# Reading a Binder Interface on a PIN-like Protein, Mutation by Mutation

The patch this binder covers is part greasy, part charged. Its centre is a helical surface lined with alanine, valine and leucine. Around that sit a tryptophan, several glutamates, and loop and strand residues that offer both polar and nonpolar contacts. The target is a DUF5615 family PIN-like protein from Truepera sp., and the binder is a 90-residue helical minibinder.

Structures and outcomes alike are computed, not measured, so real effects on binding may differ from these model predictions. Whether any of these designs binds is unknown.

Target sequence: MKFLTDEHIPPALLRGLLRERPKLDIAEVRKAGLVGKPDPLILERAAAEGRILITRDVSTMPDYAYARVKAGLPMPGVFIWRRKASIGEVLASLLLITAVSQEEEWDQQVIYVPLD

Starting binder sequence: MSEELRKLVKEIADELAEKSKDMKLLKKVLKRNPSPVQLAHMLIVYLLRKGYKDEFKDKIERLMELLGEVDPGSRQYKYAKKVYDEYIAQ

Computed backbone of the complex, before any changes:
Amino acid sequence: MKFLTDEHIPPALLRGLLRERPKLDIAEVRKAGLVGKPDPLILERAAAEGRILITRDVSTMPDYAYARVKAGLPMPGVFIWRRKASIGEVLASLLLITAVSQEEEWDQQVIYVPLD
Amino acid sequence: MSEELRKLVKEIADELAEKSKDMKLLKKVLKRNPSPVQLAHMLIVYLLRKGYKDEFKDKIERLMELLGEVDPGSRQYKYAKKVYDEYIAQ
């Protein structure tokens, strides 16, 4: 399962994921040269690389993701960090998702984490 | 409606928690009382892929029935049914 994380995802989340699932392929917006890019360009890069986007942008990213789906454009999935959710809650949901699901289950879907 | 689905997901997680770290993690997630729909499709796929097909045959079929009643047009249901058909049915 391949992810792209935005620059607002805390490093501790990535460390927790990789500690339990060391083979996860996680790209970071900061390391991919995407800092400051508009949401549509971030979604385009995630789609081009077959990555599920993990983001804290609850306000605008869902709409851009849904617009891609409506337009018939590739969208491997978007996982939205819920407002006020703790890192422990989000980590538990993501560890479950990575342990028991496959990438194809999330194609064209926007979900919120922790699962609720 | 979805309460029976929630109960069945919890029963399966409770039954497997002693053998499966993944099911212990599912129990932790379940303590927050989430919607059962996304959990149900993941659990169906997990049971089929992890070799629990025969042991949990009746419960997998019941999960499929309940998921189809709660959300029949969903991508979650369609994906779970695709996997089910590949492993169990024509």

In the starting model, the binder's helix 2 lies against the target's helical surface. Leu25 and Leu26 meet the target's Leu96, and Val29 meets Ala92 and Leu96. Helix 3 brings Gln38, His41 and Met42 to the target's Trp106, while helix 5 places Tyr79 beside Glu104 and Glu105. Each design below is compared with the current lead, the best version so far, which at first is this starting binder.

## L25E, P34G and Y79E

Incorporating L25E, P34G and Y79E is predicted to reduce affinity by a large margin, so the starting binder remains the current lead. In that lead, Leu25 on helix 2 rests against the target's Leu95 and Leu96, Pro34 in the following loop touches Asp116, and Tyr79 on helix 5 lies against Glu104 and Glu105. The variant has no reliable modelled pose, so its new contacts can't be read. Two added negative charges, one facing leucines and one facing glutamates, may contribute, but the mutations are not separated here.

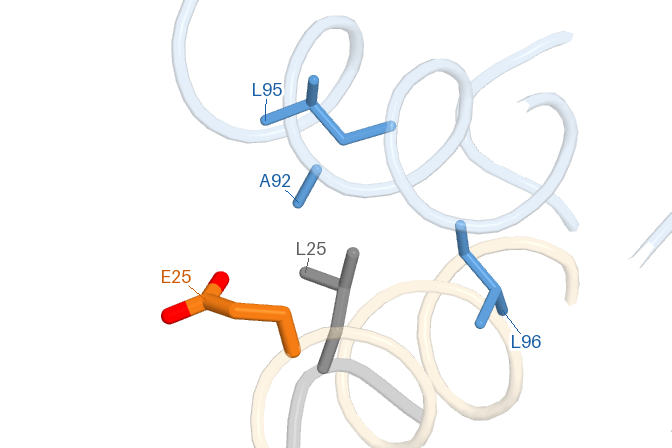
L25E modelled onto the earlier design's pose, with the old side chain in gray, the new one in orange and the target's Ala92, Leu95 and Leu96 in blue. Throughout, dashed lines are the polar contacts of just the one model drawn; only those that persist from model to model count as bonds in the text.

## Q38I

Q38I vs. the current lead: predicted to be stronger. It becomes the new lead. Position 38 is on helix 3, where glutamine touches only the target's Trp106. Isoleucine keeps that contact and adds Ile111 and Leu115. A nonpolar side chain probably suits these nonpolar neighbours better than a polar amide does.

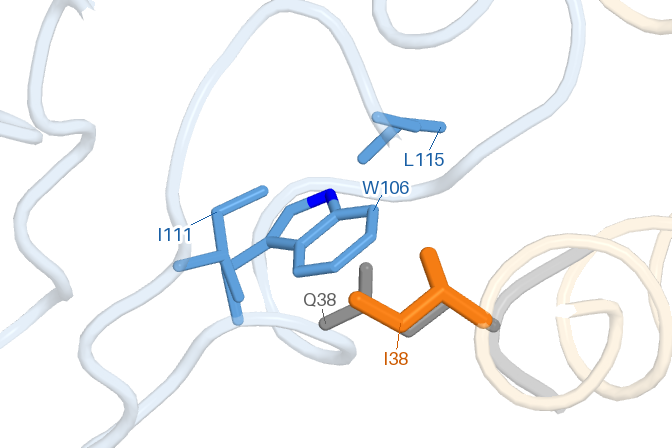
Q38I beside the target's Trp106, Ile111 and Leu115.

## Y79R

Modelled Y79R. Predicted verdict: a loss, and the Q38I design stays in front. On helix 5, Tyr79 sits against the target's Glu104 and Glu105. Arginine's side chain hydrogen-bonds to the backbone of Glu104 and still touches Glu105. Elsewhere, the binder's His41 loses its hydrogen bond to Glu105 and its contact with Trp106, while Met42 gains Leu96. Positive charge should suit glutamates, so the disturbance around His41 may be what costs this design.

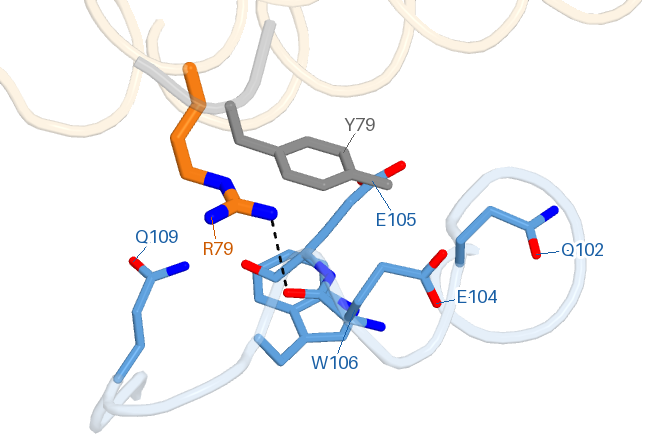
Y79R with the target's Gln102, Glu104, Glu105, Trp106 and Gln109.

## H41K

If H41K were made, binding of this binder to the target would probably be improved, according to the model. The mutation is carried forward with Q38I. His41, on helix 3, hydrogen-bonds to the target's Glu105 and also touches Trp106. Lysine gives up the tryptophan but forms a salt bridge with Glu105. Met42 picks up Leu96, and the binder's Val45 loses its contact with Glu105. Lysine's full positive charge is a likely reason for the gain, as it pairs well with glutamate.

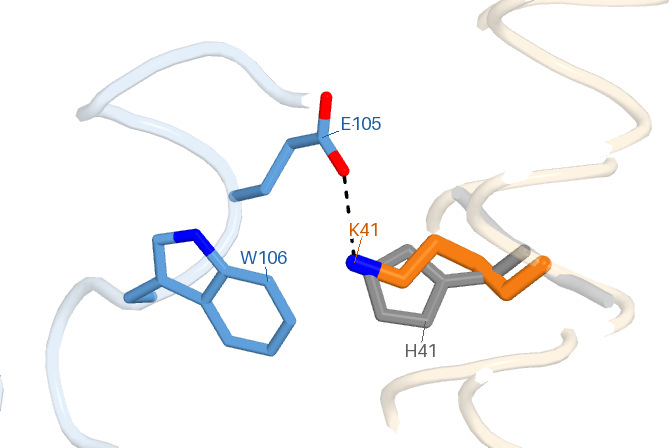
H41K with the target's Glu105 and Trp106.

## S35N

As long as S35N is included, the binder is predicted to underperform the current lead, so serine is kept. Position 35 lies in the loop between helices 2 and 3, where either side chain only grazes the target's Asp116. The changes are on helix 2: the binder's Asp22 forms a salt bridge with the target's Arg21 and shifts its packing from Val100 to Ala99, while Met23 gains Val100. These contacts don't explain the loss.

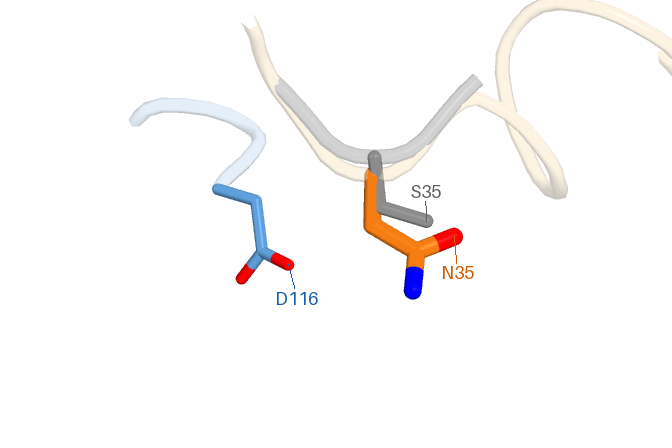
S35N near the target's Asp116.

## N33G, P34G and V70I

When N33G, P34G and V70I are applied together, contact with the target is expected to strengthen. All three join the current lead. Asn33 and Pro34 are in the loop after helix 2, and Val70 is on helix 4. Of these, only Pro34 has a steady contact to lose, the one with Asp116, and none of the new residues makes one. The gains are elsewhere: Leu25 reaches Ala92, and Leu39 and Met42 both reach Leu115, though Met42 leaves Ser101. The extra nonpolar contact may account for the improvement, but nothing here shows which mutation brings it.

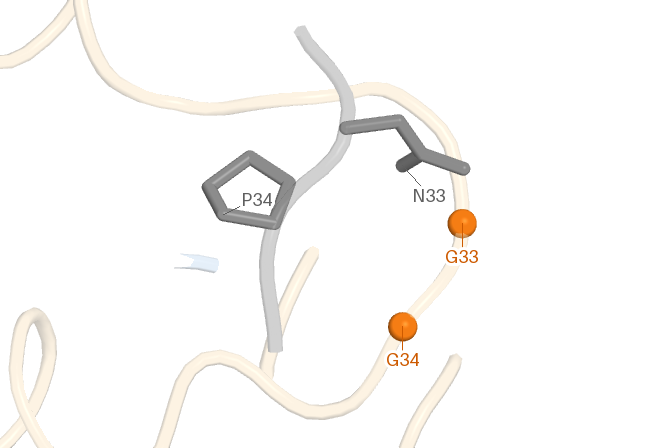
N33G and P34G in the loop after helix 2, with the old binder laid onto the new pose and no target residue close enough to be drawn.

## D22N

Incorporating D22N is predicted to reduce affinity sharply, and Asp22 stays. This helix 2 residue lies against the target's Val100. Asparagine is almost the same size but carries no charge, and its design has no dependable modelled pose. The lost negative charge is the natural suspect, although the lead's contacts show no charged partner for Asp22.

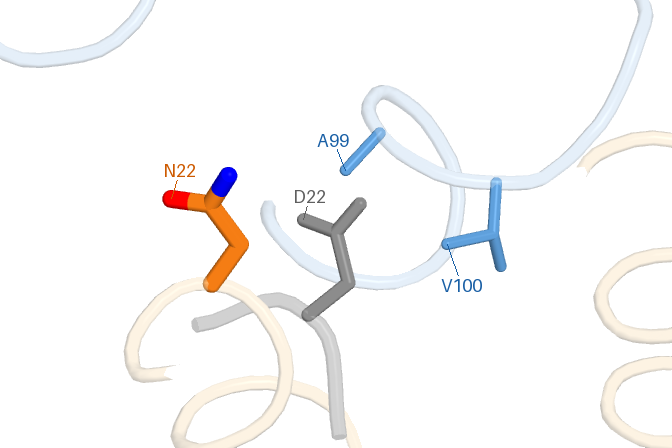
D22N modelled onto the earlier design's pose, with the target's Ala99 and Val100.

## K41A

K41A vs. the current lead: predicted to be far weaker. Lysine is retained. On helix 3, Lys41 forms the salt bridge with the target's Glu105, whereas alanine has no steady contact. Neighbours lose ground too: Ile38 leaves Ile111, Leu39 leaves Leu115, and Arg49 loses its own salt bridge with Glu105. Asp22 gains only Ala99. Alanine is too short and uncharged to replace lysine's pairing with glutamate, which probably explains much of the drop.

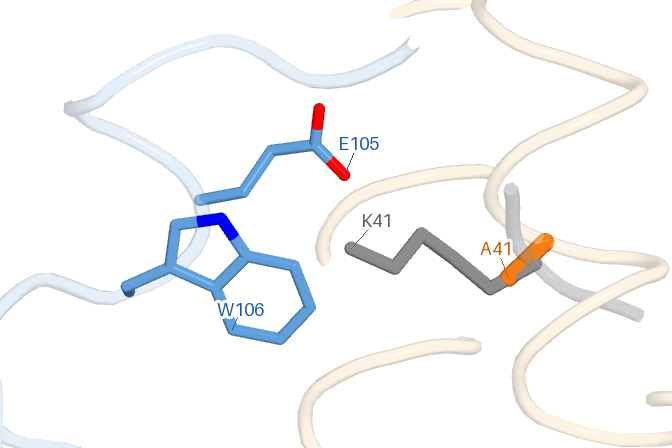
K41A with the target's Glu105 and Trp106.

## V29S, K41L and R49A

Modelled V29S, K41L and R49A. Predicted verdict: a large loss, leaving the current lead as it was. Val29, on helix 2, nestles among the target's Ala92, Ser93, Leu96 and Leu115. On helix 3, Lys41 and Arg49 both form salt bridges with Glu105, and Arg49 also hydrogen-bonds to Gln102. The variant yields no trustworthy pose. Removing both positive charges facing Glu105 may hurt, but V29S changes at the same time and the shares can't be divided.

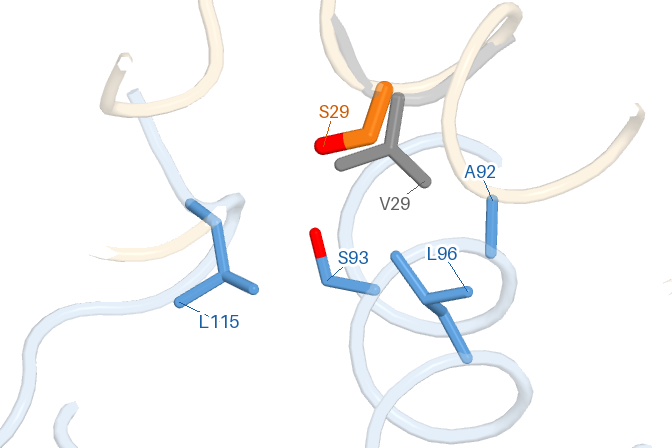
V29S from the triple mutant, modelled onto the earlier design's pose, with the target's Ala92, Ser93, Leu96 and Leu115.

## D22E, V29L and L39I

If D22E, V29L and L39I were made, binding of this binder to the target would probably be badly compromised, the model suggests. None is adopted. The lead has Asp22 against the target's Val100, Val29 in its pocket of Ala92, Ser93, Leu96 and Leu115, and Leu39, on helix 3, against Leu115. Each swap preserves the general character of the side chain, yet the model finds no convincing pose. Size or shape may matter here, but the culprit remains open.

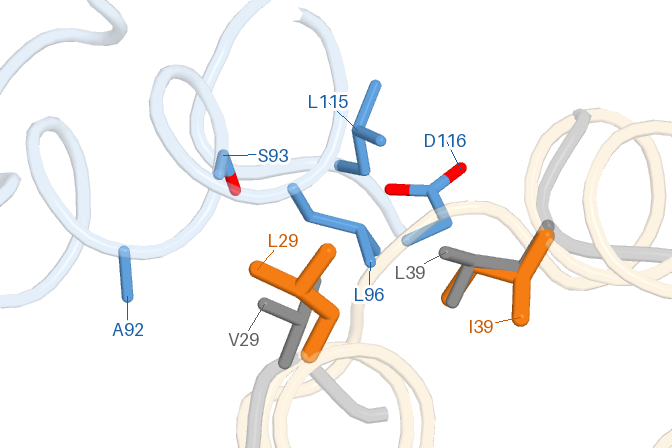
V29L and L39I modelled onto the earlier design's pose, with the target's Ala92, Ser93, Leu96, Leu115 and Asp116.

## V29S

As long as V29S is included, the binder is predicted to underperform the current lead by a wide margin. Valine stays. This time the mutation is alone, so the effect belongs to position 29. Serine keeps only a faint touch on the target's Leu96 and Leu115. Leu25 also loses Ala92, and Leu39 and Met42 lose Leu115. New contacts from Ser35 to Asp116, Val45 to Glu105 and Tyr79 to Glu104 don't make up for this. Serine is probably too small and too polar for this greasy spot.

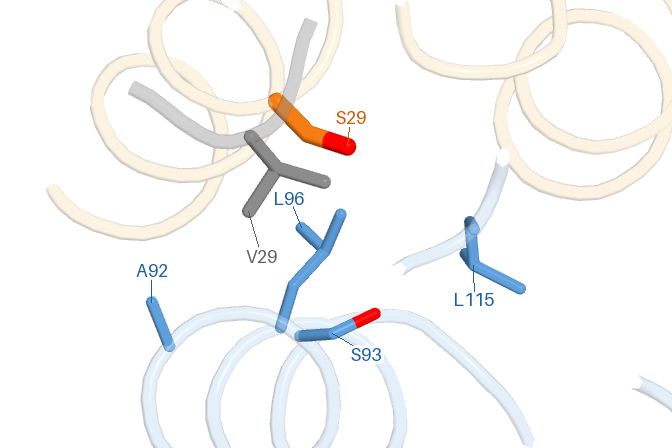
V29S with the target's Ala92, Ser93, Leu96 and Leu115.

## M42E

When M42E is applied, contact with the target is expected to weaken greatly, so methionine remains in the lead. Met42, on helix 3, spans more of the patch than any other binder residue, touching the target's Leu96, Ile97, Val100, Trp106 and Leu115. With glutamate, no reliable pose emerges. A negative charge among so many nonpolar side chains is the likely problem.

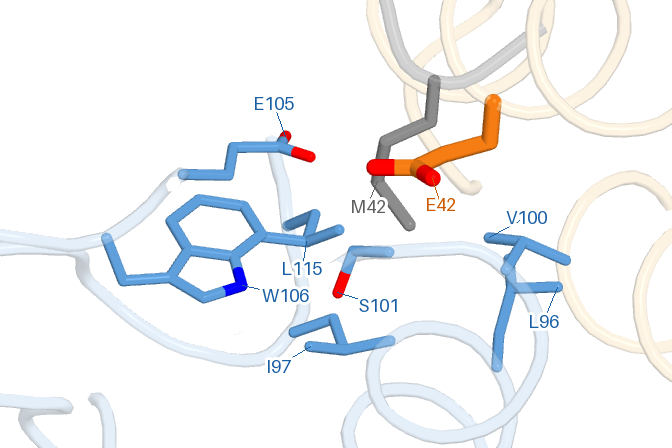
M42E with the target's Leu96, Ile97, Val100, Ser101, Glu105, Trp106 and Leu115.

## V29P

Incorporating V29P is predicted to reduce affinity severely, and the lead keeps Val29. Of valine's four contacts, proline retains only a slight one with the target's Leu115. Asp22 also loses Val100, and Leu39 loses Leu115. Proline is nonpolar, so polarity isn't the issue; it fits poorly within a helix, which may be why the surrounding contacts slip.

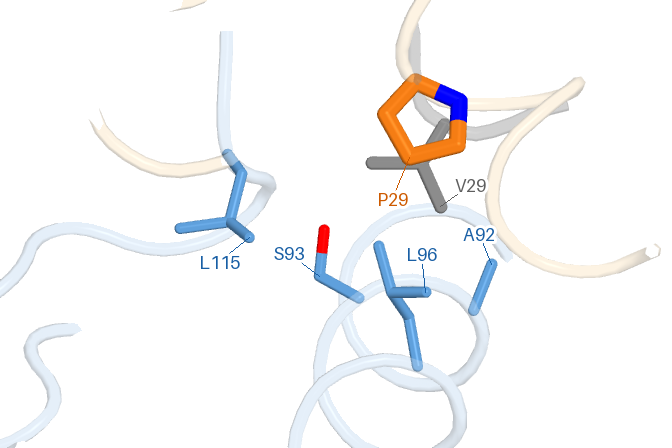
V29P with the target's Ala92, Ser93, Leu96 and Leu115.

## L26M

L26M vs. the current lead: predicted to be about equivalent. With no clear advantage, it isn't carried forward. Leu26, on helix 2, rests against the target's Leu96, and methionine does the same. Both side chains are nonpolar and similar in size, which probably explains why so little changes.

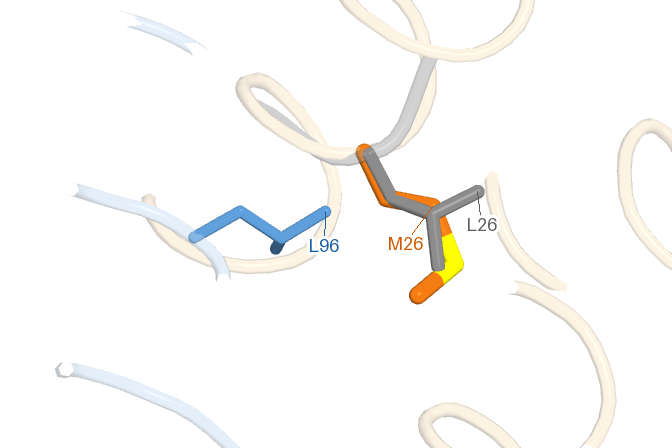
L26M with the target's Leu96.

## D22L

Modelled D22L. Predicted verdict: a large loss, and aspartate holds its place. Leucine actually touches more of the target, adding Ala99 to Val100, and the side chain of Arg75 gains a hydrogen bond to the backbone of Asp107. Against that, Met42 loses Leu115 and Tyr46 loses Val100. As with D22N, a negative charge disappears, which may matter more than the added greasy contact.

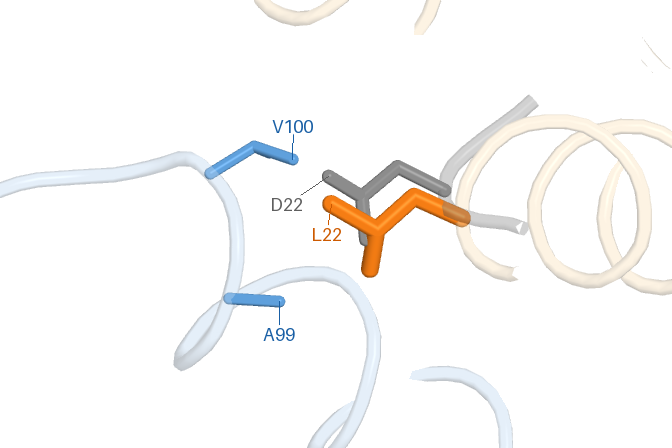
D22L with the target's Ala99 and Val100.

## V29I, R49Y and R75K

If V29I, R49Y and R75K were made, binding of this binder to the target would probably be strongly compromised, by the model's estimate. The lead is unchanged. The whole binder settles in a different pose. Ile29 touches the target's Leu96, Ile97, Val100 and Leu115. Tyr49 swaps the Gln102 and Glu105 contacts of arginine for Ala99. On helix 5, Lys75 leaves Gln108 and Gln109, forming a salt bridge with Glu104 and a hydrogen bond from its backbone to Gln102. Losing arginine's charge at position 49 may contribute, but the mutations can't be told apart.

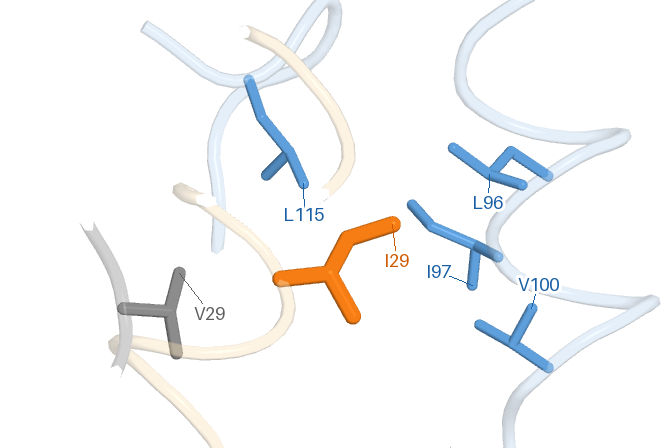
V29I with the old binder laid onto the new pose, and the target's Leu96, Ile97, Val100 and Leu115.

## V29A, K31R and Y46E

As long as V29A, K31R and Y46E are included, the binder is predicted to underperform the current lead heavily. All three are left out. Ala29 only brushes the target's Leu96, and Arg31, in the loop after helix 2, loses lysine's contact with Pro114. Glu46, on helix 3, still meets Val100. Leu25 loses Ala92, and Leu39 and Met42 lose Leu115, much as they do with V29S. Alanine's small size may leave the pocket underfilled, though the other two mutations could share the blame.

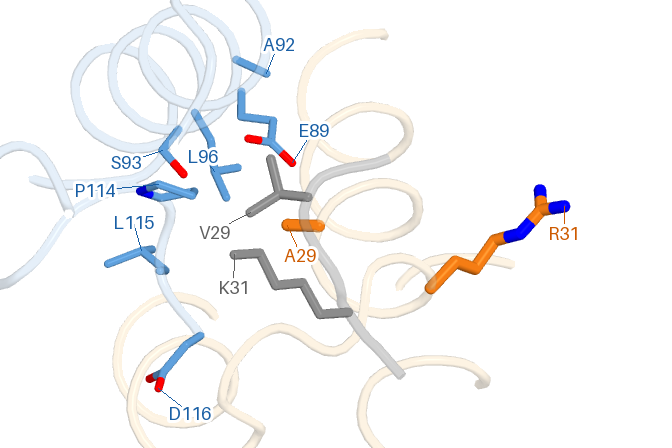
V29A and K31R with the target's Glu89, Ala92, Ser93, Leu96, Pro114, Leu115 and Asp116.

## L39G, M42I and Y79E

When L39G, M42I and Y79E are applied, contact with the target is expected to weaken drastically, and the lead stands. Leu39 touches the target's Leu115, Met42 covers its broad nonpolar patch, and Tyr79 lies against Glu105. The variant gives no dependable pose. Glycine removes a greasy side chain and glutamate sets like charges together, so either could hurt, but the combination hides their separate effects.

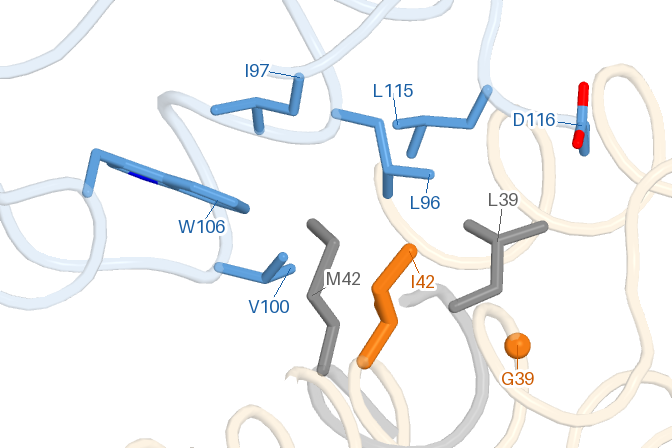
L39G and M42I with the target's Leu96, Ile97, Val100, Trp106, Leu115 and Asp116.

## The final design

The overall best is the starting binder with Q38I, H41K, N33G, P34G and V70I. It is predicted to be far better than the start, and its modelled interface is confident.

Final binder sequence: MSEELRKLVKEIADELAEKSKDMKLLKKVLKRGGSPVILAKMLIVYLLRKGYKDEFKDKIERLMELLGEIDPGSRQYKYAKKVYDEYIAQ

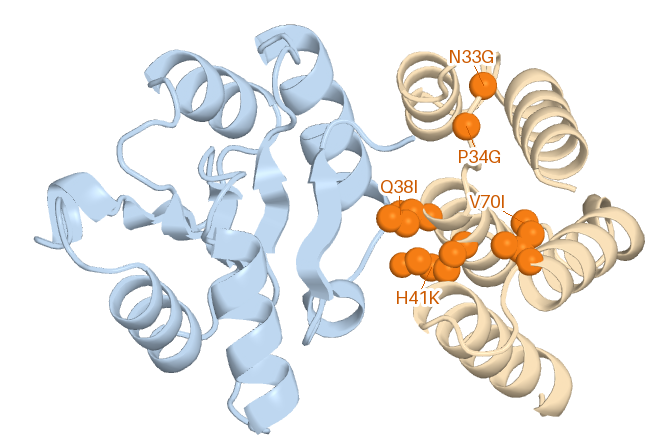
The whole final complex, with the target in pale blue, the binder in pale orange and the side chains that differ from the start as orange spheres.

## What this target wants from a binder

The predictions favor a nonpolar core facing the target's Ala92, Leu95, Leu96, Ile97, Val100, Trp106, Ile111 and Leu115. Binder positions 25, 26, 29, 38, 39 and 42 supply it. Position 29 is demanding: serine and proline each fail alone, while alanine, leucine and isoleucine fail only in company, so valine is the safest choice rather than a proven optimum. Position 42 favors methionine over glutamate, and position 38 favors isoleucine over glutamine. Position 26 is more forgiving, accepting leucine or methionine.

Beside that core, the target's Glu105 calls for positive charge. Lysine at position 41 has the clearest support, since it improves on histidine and alanine is far worse. Arginine at 49 appears to help, but it was replaced only alongside other mutations. Charge is not a universal fix: at position 79, also near Glu105, tyrosine is favored over arginine, and glutamate appears only in failing combinations.

Aspartate at position 22 is worth keeping. Both asparagine and leucine are predicted to be far worse, although the contacts don't fully show why, and glutamate was tried only in a group. In the loop, glycines at 33 and 34 are acceptable alongside V70I, even without touching the target, while asparagine at 35 is best avoided.

The main things to avoid, then, are polar or acidic side chains in the greasy core, proline at position 29, and the loss of lysine opposite Glu105. Adding a contact is no guarantee of a better design, as D22L shows; what matters is whether the rest of the interface holds.